# Fitting a nanobody to a transcriptional antiterminator

How does a binder grip a surface where an exposed strand and hydrophobic side chains lie among both acidic and basic residues? Covering the hydrophobic groups pays, but every polar group that loses water needs a new partner. This is the problem posed by our target, a transcriptional antiterminator from Gammaproteobacteria.

Target sequence: MMPVQPLSCDLHDYIEIACLYSYALKLTLTDSTVINAVAIDTKTSNKQEFIVVKDVKVESGKPEWTDNEHSLVEIPLKSLDKIEALSLNAKFGVIKF

Starting nanobody: QVQLVESGGGSVQPGESLRLSCQASGRSVSELNMAWYRQAPGKQRELVARISTVDILAYGDSAWGRFTISRDNTRNTVYLQMTSLNVEDTAVYYCNGVLYDRGTGRPIEEYWGRGTQVTVSS

Predicted structure:
């Protein structure tokens, strides 16, 4: 069974689990950029929610921002189309936004 | 012709806060990857913070947790809110903007401000 239940109701919980266990993620952004990164934390600022990630590596799309391994990157949840867990035995497979 | 003008620099004591502003003209800040860099005497210029055209934020190691970058499209301005300043934050702070080609993702044009001095001393 691929779907995670209940996906839309539990979005924040799955993101928090990803951060707790430092999941490797494949993140697809609304502009079709695809990156790989490690989940670190969640953050709310100026009424926006973000996922905080590290070790960003651009898989495809525009390299308008750095994947410097010494930098933290905060991605607004509204800029995400989906997140795929790459870690073995992850508690979810795919989250659609 | 694009210009970036920084303001808000000055002298403060350790632990204090300061907000830098970078006002753009000639192009909207919404079209650019905007950033703050800094350079202390005798050191290489380093990234402080960046905000992409889709509001992805990146912070250098020295800024994480203390500094916040933000963009106000109505004022065509980017800000750097600095808190918990210490002596190691003393530097000239530069505003930077990069226009990327939408098709190739390559930088087309890069703009720099003249910088604003921040001095933290007891």
């Amino acid at each position: 069974m691929m779907p995670v239940q209940p996906l839309s109701c539990d979005l924040h919980d799955y993101i928090e689990i990803a951060c707790l266990y430092s999941y490797a993620l494949k993140l697809t952004l609304t502009d079709s950029t695809v990156i790989n990164a490690v989940a670190i934390d969640t953050k709310t600022s100026n009424k926006q929610e973000f996922i905080v990630v590290k070790d960003v590596k651009v898989e495809s799309g525009k390299p308008e921002w750095t994947d410097n391994e010494h930098s933290l990157v905060e991605i607004p949840l509204k800029s995400l189309d989906k997140i795929e867990a790459l870690s073995l035995n992850a508690k979810f497979g795919v989250i659609k936004f | 012709q694009v210009q970036l003008v920084e303001s808000g620099g000055g002298s403060v004591q350790p632990g204090e806060s300061l907000r830098l502003s970078c006002q753009a003209s000639g192009r909207s800040v919404s079209e650019l990857n905007m950033a703050w860099y800094r350079q202390a005497p005798g050191k290489q210029r380093e990234l402080v913070a960046r905000i992409s055209t889709v509001d992805i934020l990146a912070y250098g190691d020295s800024a994480w947790g203390r500094f916040t970058i933000s963009r106000d499209n109505t004022r065509n301005t980017v800000y750097l809110q600095m808190t918990s300043l210490n002596v190691e934050d003393t530097a000239v702070y530069y505003c930077n903007g990069v226009l990327y080609d939408r098709g190739t993702g390559r930088p087309i044009e890069e703009y720099w401000g003249r910088g604003t001095q921040v001095t933290v001393s007891s």

Every structure and change in binding described here is a computational prediction, not an observation. Residues are numbered sequentially along each chain, without an antibody numbering scheme.

At the start, the binder's CDR2 loop lies along a target strand, with binder Leu57 and Tyr59 making backbone hydrogen bonds to target Glu74 and Leu72. CDR1 and CDR3 reach target Glu64. Each variant is made from, and compared with, the best design so far, which we call the template.

## Pro107Val

Problem: Binder Pro107, in CDR3, has no lasting contact with the target. Does the Pro107Val variant bind less well than the template?

Solution: Yes, it is predicted to bind less well, and it cannot be placed reliably on the target. With no direct contact to lose, the cause is unclear. The template stays.

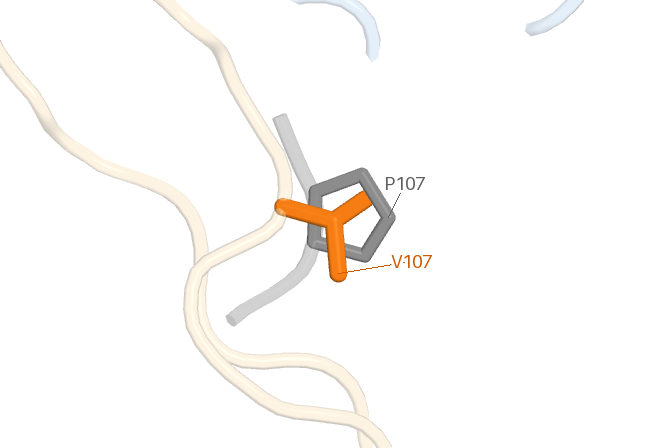
Pro107Val, with the old side chain gray and the new one orange; target residues, blue in close-ups, are too distant to appear here. Each close-up shows one of several predicted models, with close polar atoms joined by dashes; the text follows the consensus of the predictions, so the two can differ.

## Val54Ile and Ala58Leu

Problem: In CDR2, binder Val54 makes a backbone hydrogen bond to target Ser79, while Ala58 grazes target Leu72 and Val73. If the template acquires Val54Ile and Ala58Leu, which way does binding move?

Solution: Upward, by prediction. Ile54 keeps the bond and rests against target Asp31 and Ser79, and Leu58 reaches target Asn68, Ser71 and Val73. Binder Asp55 gains a salt bridge to target Lys78, although binder Tyr59 loses its backbone bond to Leu72. Fuller packing probably helps, but this variant cannot divide the credit. Both substitutions enter the template.

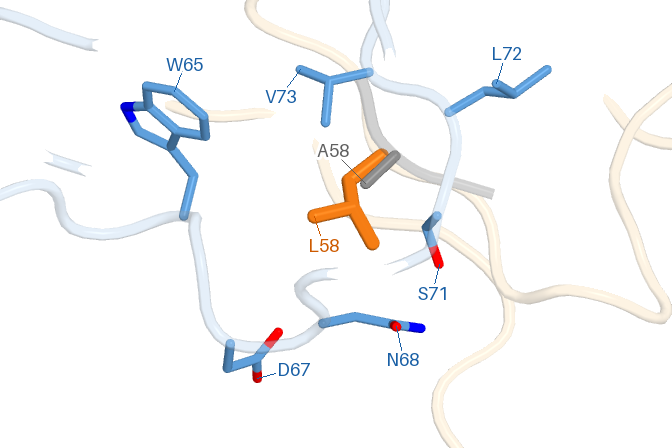
Ala58Leu, with target residues including Trp65, Asn68, Ser71 and Val73.

## Tyr59Glu

Problem: Binder Tyr59, in CDR2, now lies against target Glu74. Is the nanobody a worse binder after Tyr59Glu?

Solution: Yes, its computed binding is worse. Glu59 brings a negative charge close to Glu74, and binder Trp64, in the framework, loses contact with target Leu72. Repulsion between the carboxylates is the likely cause. We keep tyrosine.

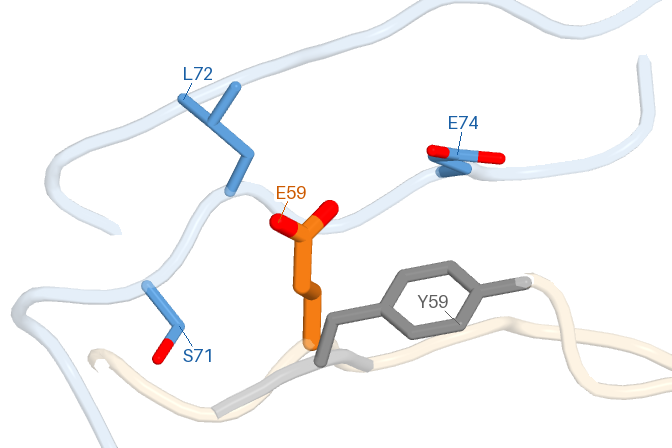
Tyr59Glu beside target Ser71, Leu72 and Glu74.

## Thr104Glu

Problem: Binder Thr104, in CDR3, only brushes target Lys62. Is the effect of Thr104Glu on affinity positive, negative or null?

Solution: Strongly negative, in the prediction. An acid near a lysine sounds attractive, yet no trustworthy bound arrangement emerges, so we have no contacts to explain the loss. Threonine stays.

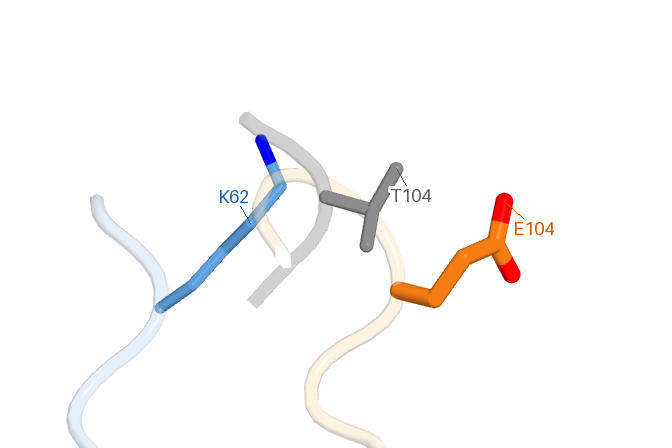
Thr104Glu, with the variant laid onto the template's pose near target Lys62.

## Asp55Phe and Leu58Gln

Problem: In CDR2, binder Asp55 pairs with target Lys78, and Leu58 touches target Asn68, Ser71 and Val73. Does a variant with Asp55Phe and Leu58Gln bind less well than the template?

Solution: Yes, less well, as modelled. Phe55 gives up the salt bridge and merely skims target Phe50, Glu74 and Pro76, while Gln58 retains only Ser71. Binder Ser52 also parts from target Trp65. Reduced packing may be responsible, though neither substitution is isolated. Neither is kept.

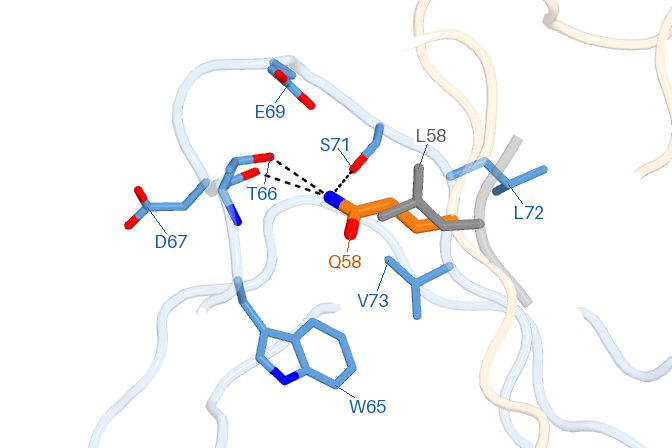
Leu58Gln, with target residues including Trp65, Ser71, Leu72 and Val73.

## Ile54Lys

Problem: Binder Ile54 touches target Asp31 and Ser79, with a backbone bond to the latter. Suppose the template acquires Ile54Lys: where does binding go?

Solution: Probably nowhere; the prediction stays flat. Lys54 makes only glancing contact with target Pro76 and Ser79 and forms no salt bridge with Asp31. Binder Leu58 shifts onto target Trp65 and His70, and framework Leu47 meets target Glu69, which may offset the losses. The template keeps isoleucine.

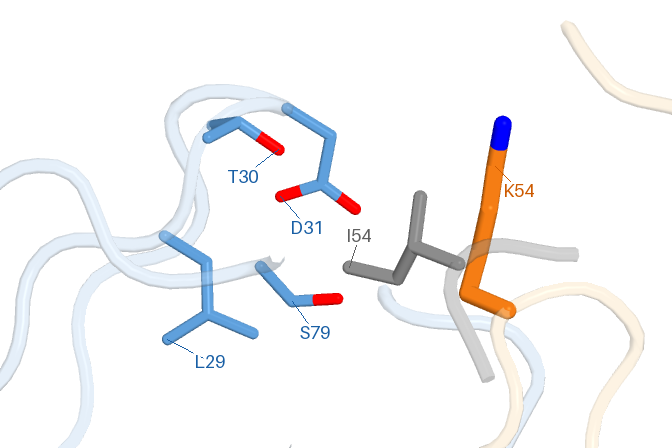
Ile54Lys beside target Leu29, Thr30, Asp31 and Ser79.

## Ile56Val

Problem: Binder Ile56, in CDR2, sits against the hydrophobic target residues Trp65 and Ile75. Is the nanobody a worse binder after Ile56Val removes one carbon?

Solution: No, it is predicted to bind better. Val56 holds the same partners, although binder Leu58 loses target Ser71 and Val73. The contacts alone do not explain the gain; perhaps the smaller side chain settles more easily into a tight space. This variant becomes the template.

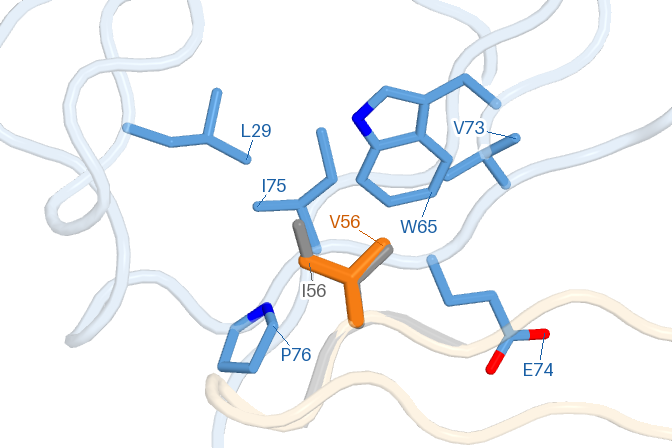
Ile56Val, with target residues including Leu29, Trp65 and Ile75.

## Ile54Val

Problem: In this template, binder Ile54 reaches target Leu29 as well as Asp31 and Ser79. Is the effect of Ile54Val, which restores the starting residue, positive, negative or null?

Solution: Negative for computed affinity. Val54 keeps the backbone bond and the Asp31 contact but no longer packs against Leu29 or Ser79. Isoleucine's extra carbon appears to supply useful reach, and Ile54 stays.

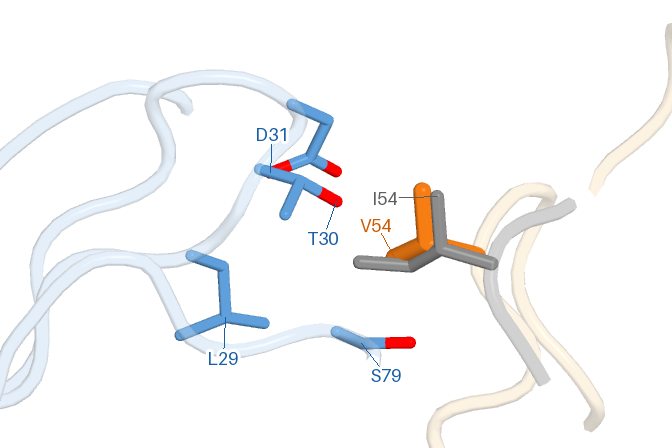
Ile54Val beside target Leu29, Thr30, Asp31 and Ser79.

## Asp55Gly and Leu57Ile

Problem: Binder Asp55 bridges to target Lys78, while Leu57 leans on target Phe50 and pairs with the backbone of target Glu74. Does a variant with Asp55Gly and Leu57Ile bind less well?

Solution: Yes, far less well, by prediction. Gly55 loses the salt bridge, while Ile57 keeps leucine's contacts. Glycine may loosen the loop, or isoleucine's branch near the backbone may fit poorly; we cannot separate the two. The template is unchanged.

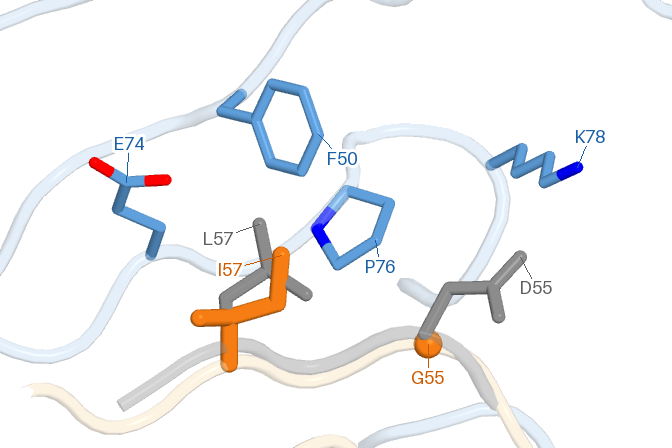
Asp55Gly and Leu57Ile with target Phe50, Glu74, Pro76 and Lys78.

## Pro107Val on the current template

Problem: Binder Pro107 still has no steady partner, but CDR2 has changed since we first replaced it. If this template acquires Pro107Val, which way does binding move?

Solution: Most likely neither way; modelled binding is about the same. Val107 also stays clear of the target, and binder Asn33 loses its hydrogen bond to target Glu64. The earlier penalty seems to depend on the surrounding sequence. Proline remains.

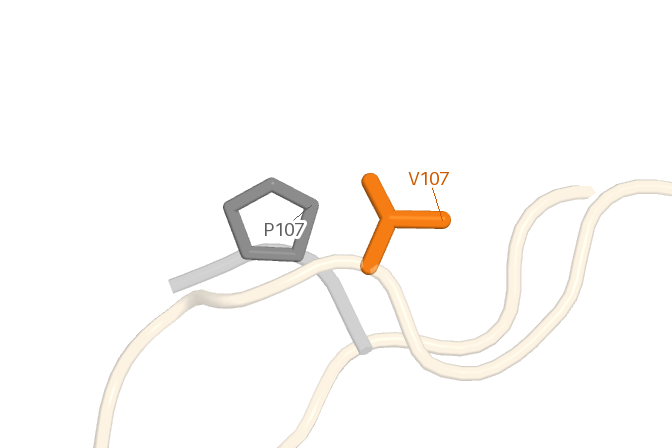
Pro107Val, with no target residue near enough to be drawn.

## Val56Trp

Problem: Binder Val56 nestles against target Trp65 and Ile75. Is the nanobody a worse binder after Val56Trp?

Solution: Yes, it is expected to bind far worse, and no dependable complex is found. The bulky indole probably cannot fit, which agrees with the preference for valine over isoleucine. We keep valine.

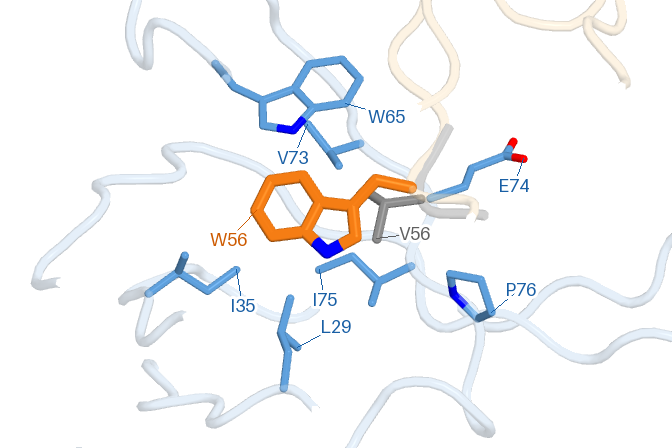
Val56Trp, with target residues including Leu29, Ile35, Trp65 and Ile75.

## Asp55Ser

Problem: Binder Asp55, the partner of target Lys78, now changes alone. Is the effect of Asp55Ser on affinity positive, negative or null?

Solution: Null, as computed. Ser55 loses the salt bridge and scarcely meets target Phe50, Glu74 and Pro76, while binder Leu58 regains target Ser71. The bridge seems dispensable, perhaps because water competes for both charges, so its loss alone is unlikely to explain the paired substitutions involving this position. Aspartate stays.

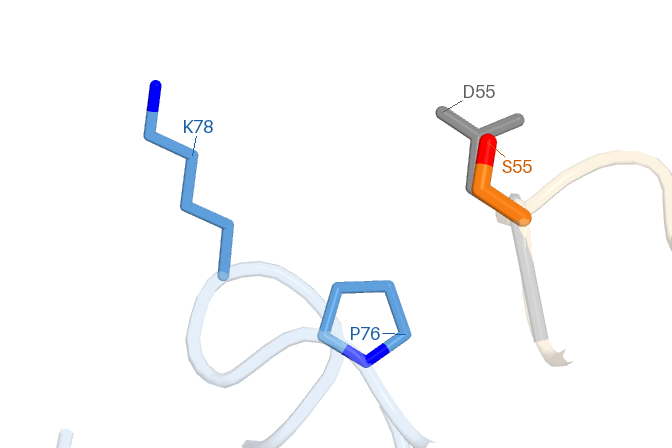
Asp55Ser near target Pro76 and Lys78.

## Tyr59Phe

Problem: Binder Tyr59 rests on target Glu74. Does the Tyr59Phe variant, which lacks the hydroxyl, bind less well than the template?

Solution: No, it is predicted to bind just as well. Phe59 keeps the Glu74 contact. Taken with Tyr59Glu, this suggests that an uncharged ring suits the position and the hydroxyl adds little. The template retains tyrosine.

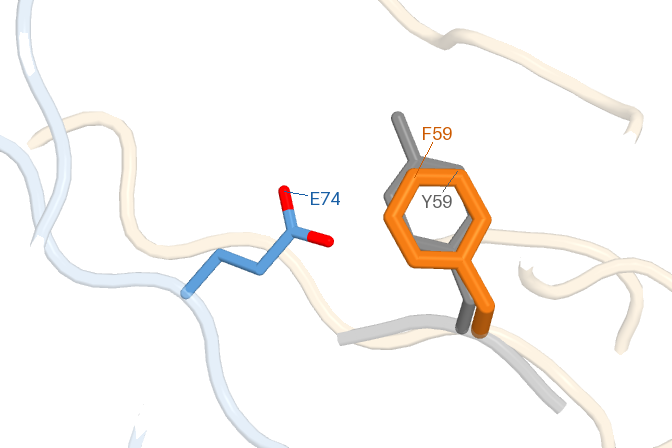
Tyr59Phe beside target Glu74.

## Asn33Asp

Problem: Binder Asn33, in CDR1, hydrogen-bonds to target Glu64. If the template acquires Asn33Asp, in which direction does binding move?

Solution: Upward, according to the prediction. Asp33 forms a salt bridge with target Lys62, despite lying near the like charge of Glu64. Binder Tyr100 also settles against Lys62, and binder Leu58 against target Trp65 and Val73. The new attraction and packing apparently outweigh the repulsion. Asp33 joins the template.

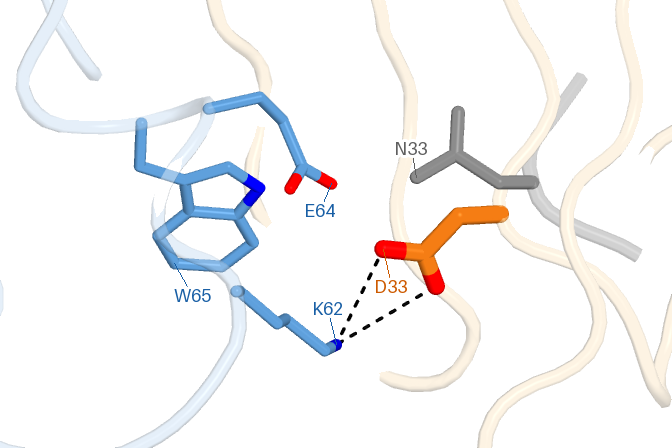
Asn33Asp with target Lys62, Glu64 and Trp65.

## Tyr100Lys

Problem: Binder Tyr100, in CDR3, lies against target Lys62 and hydrogen-bonds to target Glu64. Is the nanobody a worse binder after Tyr100Lys?

Solution: Yes, modelled binding is worse. Lys100 forms a salt bridge with Glu64, but the bridge from binder Asp33 to Lys62 disappears, as does the contact of binder Ser52 with target Trp65. The new charge pair seems to cost a more useful arrangement. Tyrosine stays.

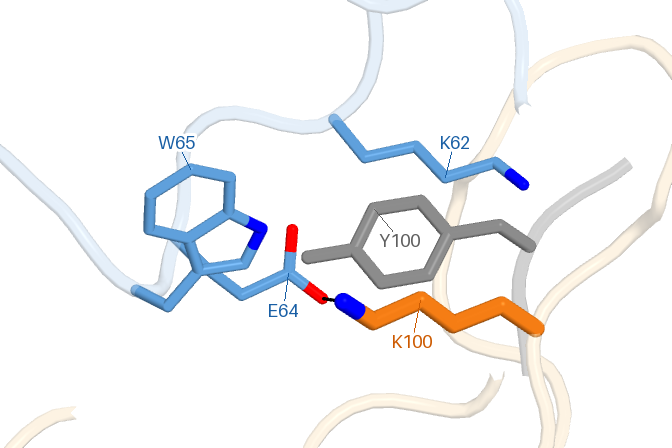
Tyr100Lys with target Lys62, Glu64 and Trp65.

## Leu58Phe

Problem: Binder Leu58 now covers target Trp65 and Val73. Is the effect of Leu58Phe on affinity positive, negative or null?

Solution: The predicted effect is null. Phe58 touches the same residues, and binder Asp33 adds a hydrogen bond to Trp65. This patch appears to accept either hydrophobic shape. We continue with leucine.

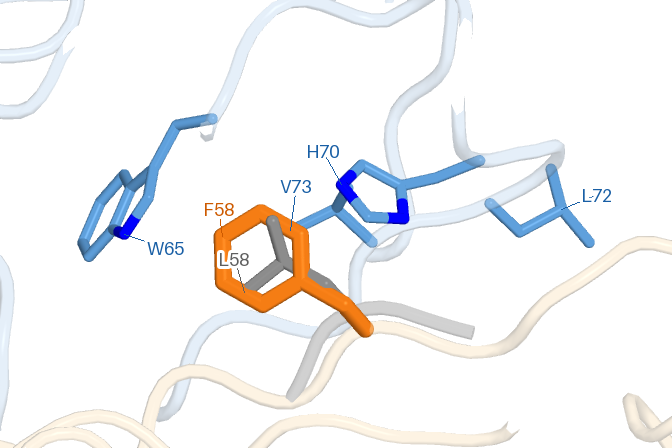
Leu58Phe with target Trp65, His70, Leu72 and Val73.

## Ser52Pro

Problem: Binder Ser52, in CDR2, sits against target Trp65. Does the Ser52Pro variant bind less well than the template?

Solution: Yes, computed binding falls steeply. Pro52 hardly reaches Trp65, and binder Ile54 stops packing against target Ser79. Proline restricts the backbone and removes an amide hydrogen, so it may distort the loop that carries most of the interface. Serine remains.

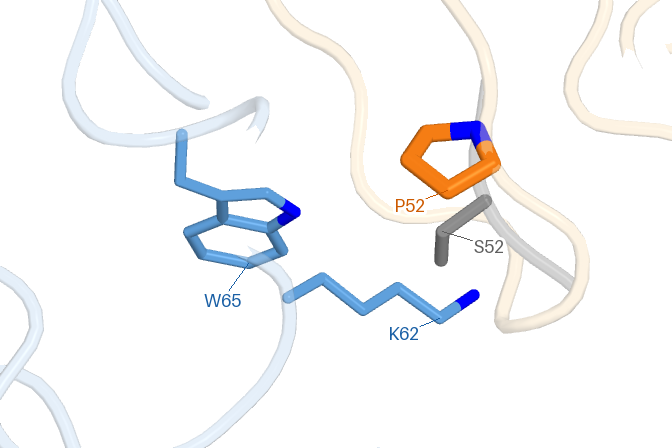
Ser52Pro near target Lys62 and Trp65.

## Ile54Met

Problem: Binder Ile54 fits against target Leu29, Asp31 and Ser79. If the template acquires Ile54Met, another hydrophobic residue, where does binding go?

Solution: Sharply downward, by prediction. Met54 retains Asp31, Ser79 and the backbone bond but, like valine, misses Leu29. That contact may matter, since the neutral lysine substitution is made on a template that lacks it already. Still, the contacts do not account for so large a drop. We keep isoleucine.

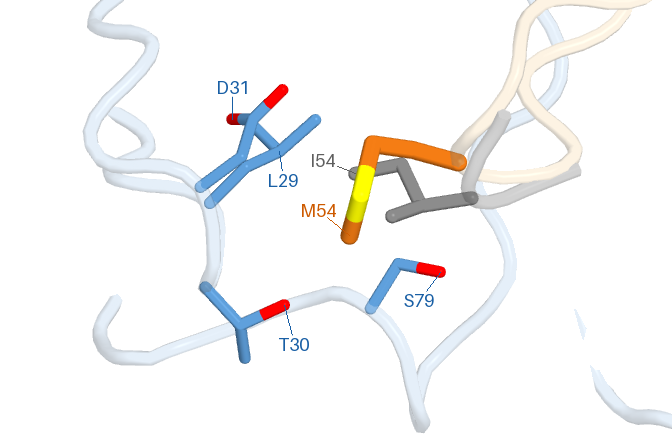
Ile54Met beside target Leu29, Thr30, Asp31 and Ser79.

## Asp33Thr

Problem: Binder Asp33 pairs with target Lys62 while sitting near the acidic target Glu64. Is the nanobody a worse binder after Asp33Thr removes the charge?

Solution: Yes, it is predicted to bind worse. Thr33 touches and hydrogen-bonds to Glu64, but the salt bridge is gone. Binder Leu58 loses target Trp65 and Val73, and binder Tyr59 loses its backbone bond to target Leu72. With both asparagine and threonine trailing aspartate, the charge probably matters. The template stands.

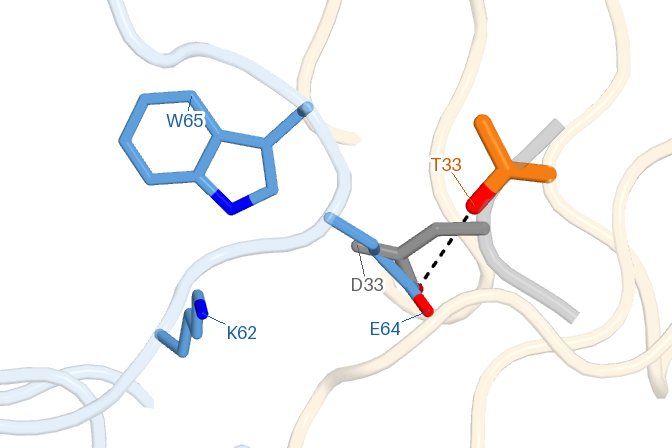
Asp33Thr with target Lys62, Glu64 and Trp65.

## The resulting design

The best design overall carries Asn33Asp, Val54Ile, Ile56Val and Ala58Leu. It is predicted to bind far better than the starting nanobody, and its interface is modelled with confidence.

Final sequence: QVQLVESGGGSVQPGESLRLSCQASGRSVSELDMAWYRQAPGKQRELVARISTIDVLLYGDSAWGRFTISRDNTRNTVYLQMTSLNVEDTAVYYCNGVLYDRGTGRPIEEYWGRGTQVTVSS

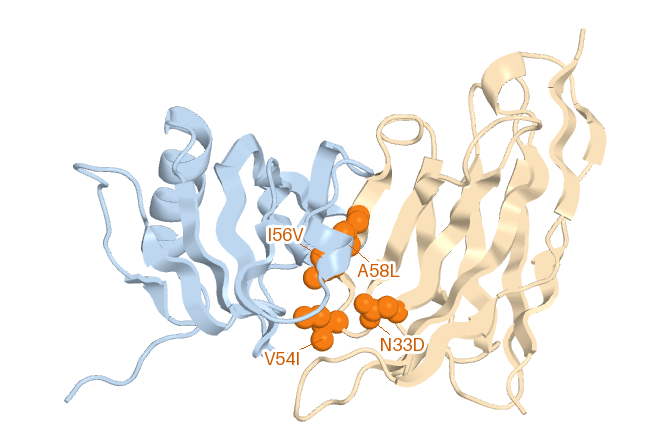
The whole final complex, with the target pale blue, the binder pale orange and the side chains that differ from the start as orange spheres.

## What does this target want from a binder?

The predictions favor an interface carried by CDR2, with the backbones of binder Leu57 and Tyr59 paired to target Glu74 and Leu72. Around that pairing, they favor hydrophobic side chains of the right shape: a small valine at binder position 56 against target Trp65 and Ile75, isoleucine at 54 reaching target Leu29, and leucine or phenylalanine at 58 over target Trp65 and Val73. Binder position 59 accepts tyrosine or phenylalanine. Binder Ser52, Leu57 and Trp64 complete the packing against target Trp65, Phe50 and Leu72, respectively.

Among the charges, the predictions favor engaging target Lys62, with aspartate at binder position 33 and tyrosine at 100. The salt bridge to target Lys78 appears optional, since serine serves about as well at binder position 55.

They disfavor proline at binder position 52, methionine or valine at 54, tryptophan at 56, glutamate at 59 or 104, and lysine at 100. Asp55Phe with Leu58Gln, and Asp55Gly with Leu57Ile, are disfavored as pairs. On this surface, neither added bulk nor a nearby opposite charge guarantees a predicted gain, so each substitution must be judged together with the neighboring contacts it preserves or disturbs.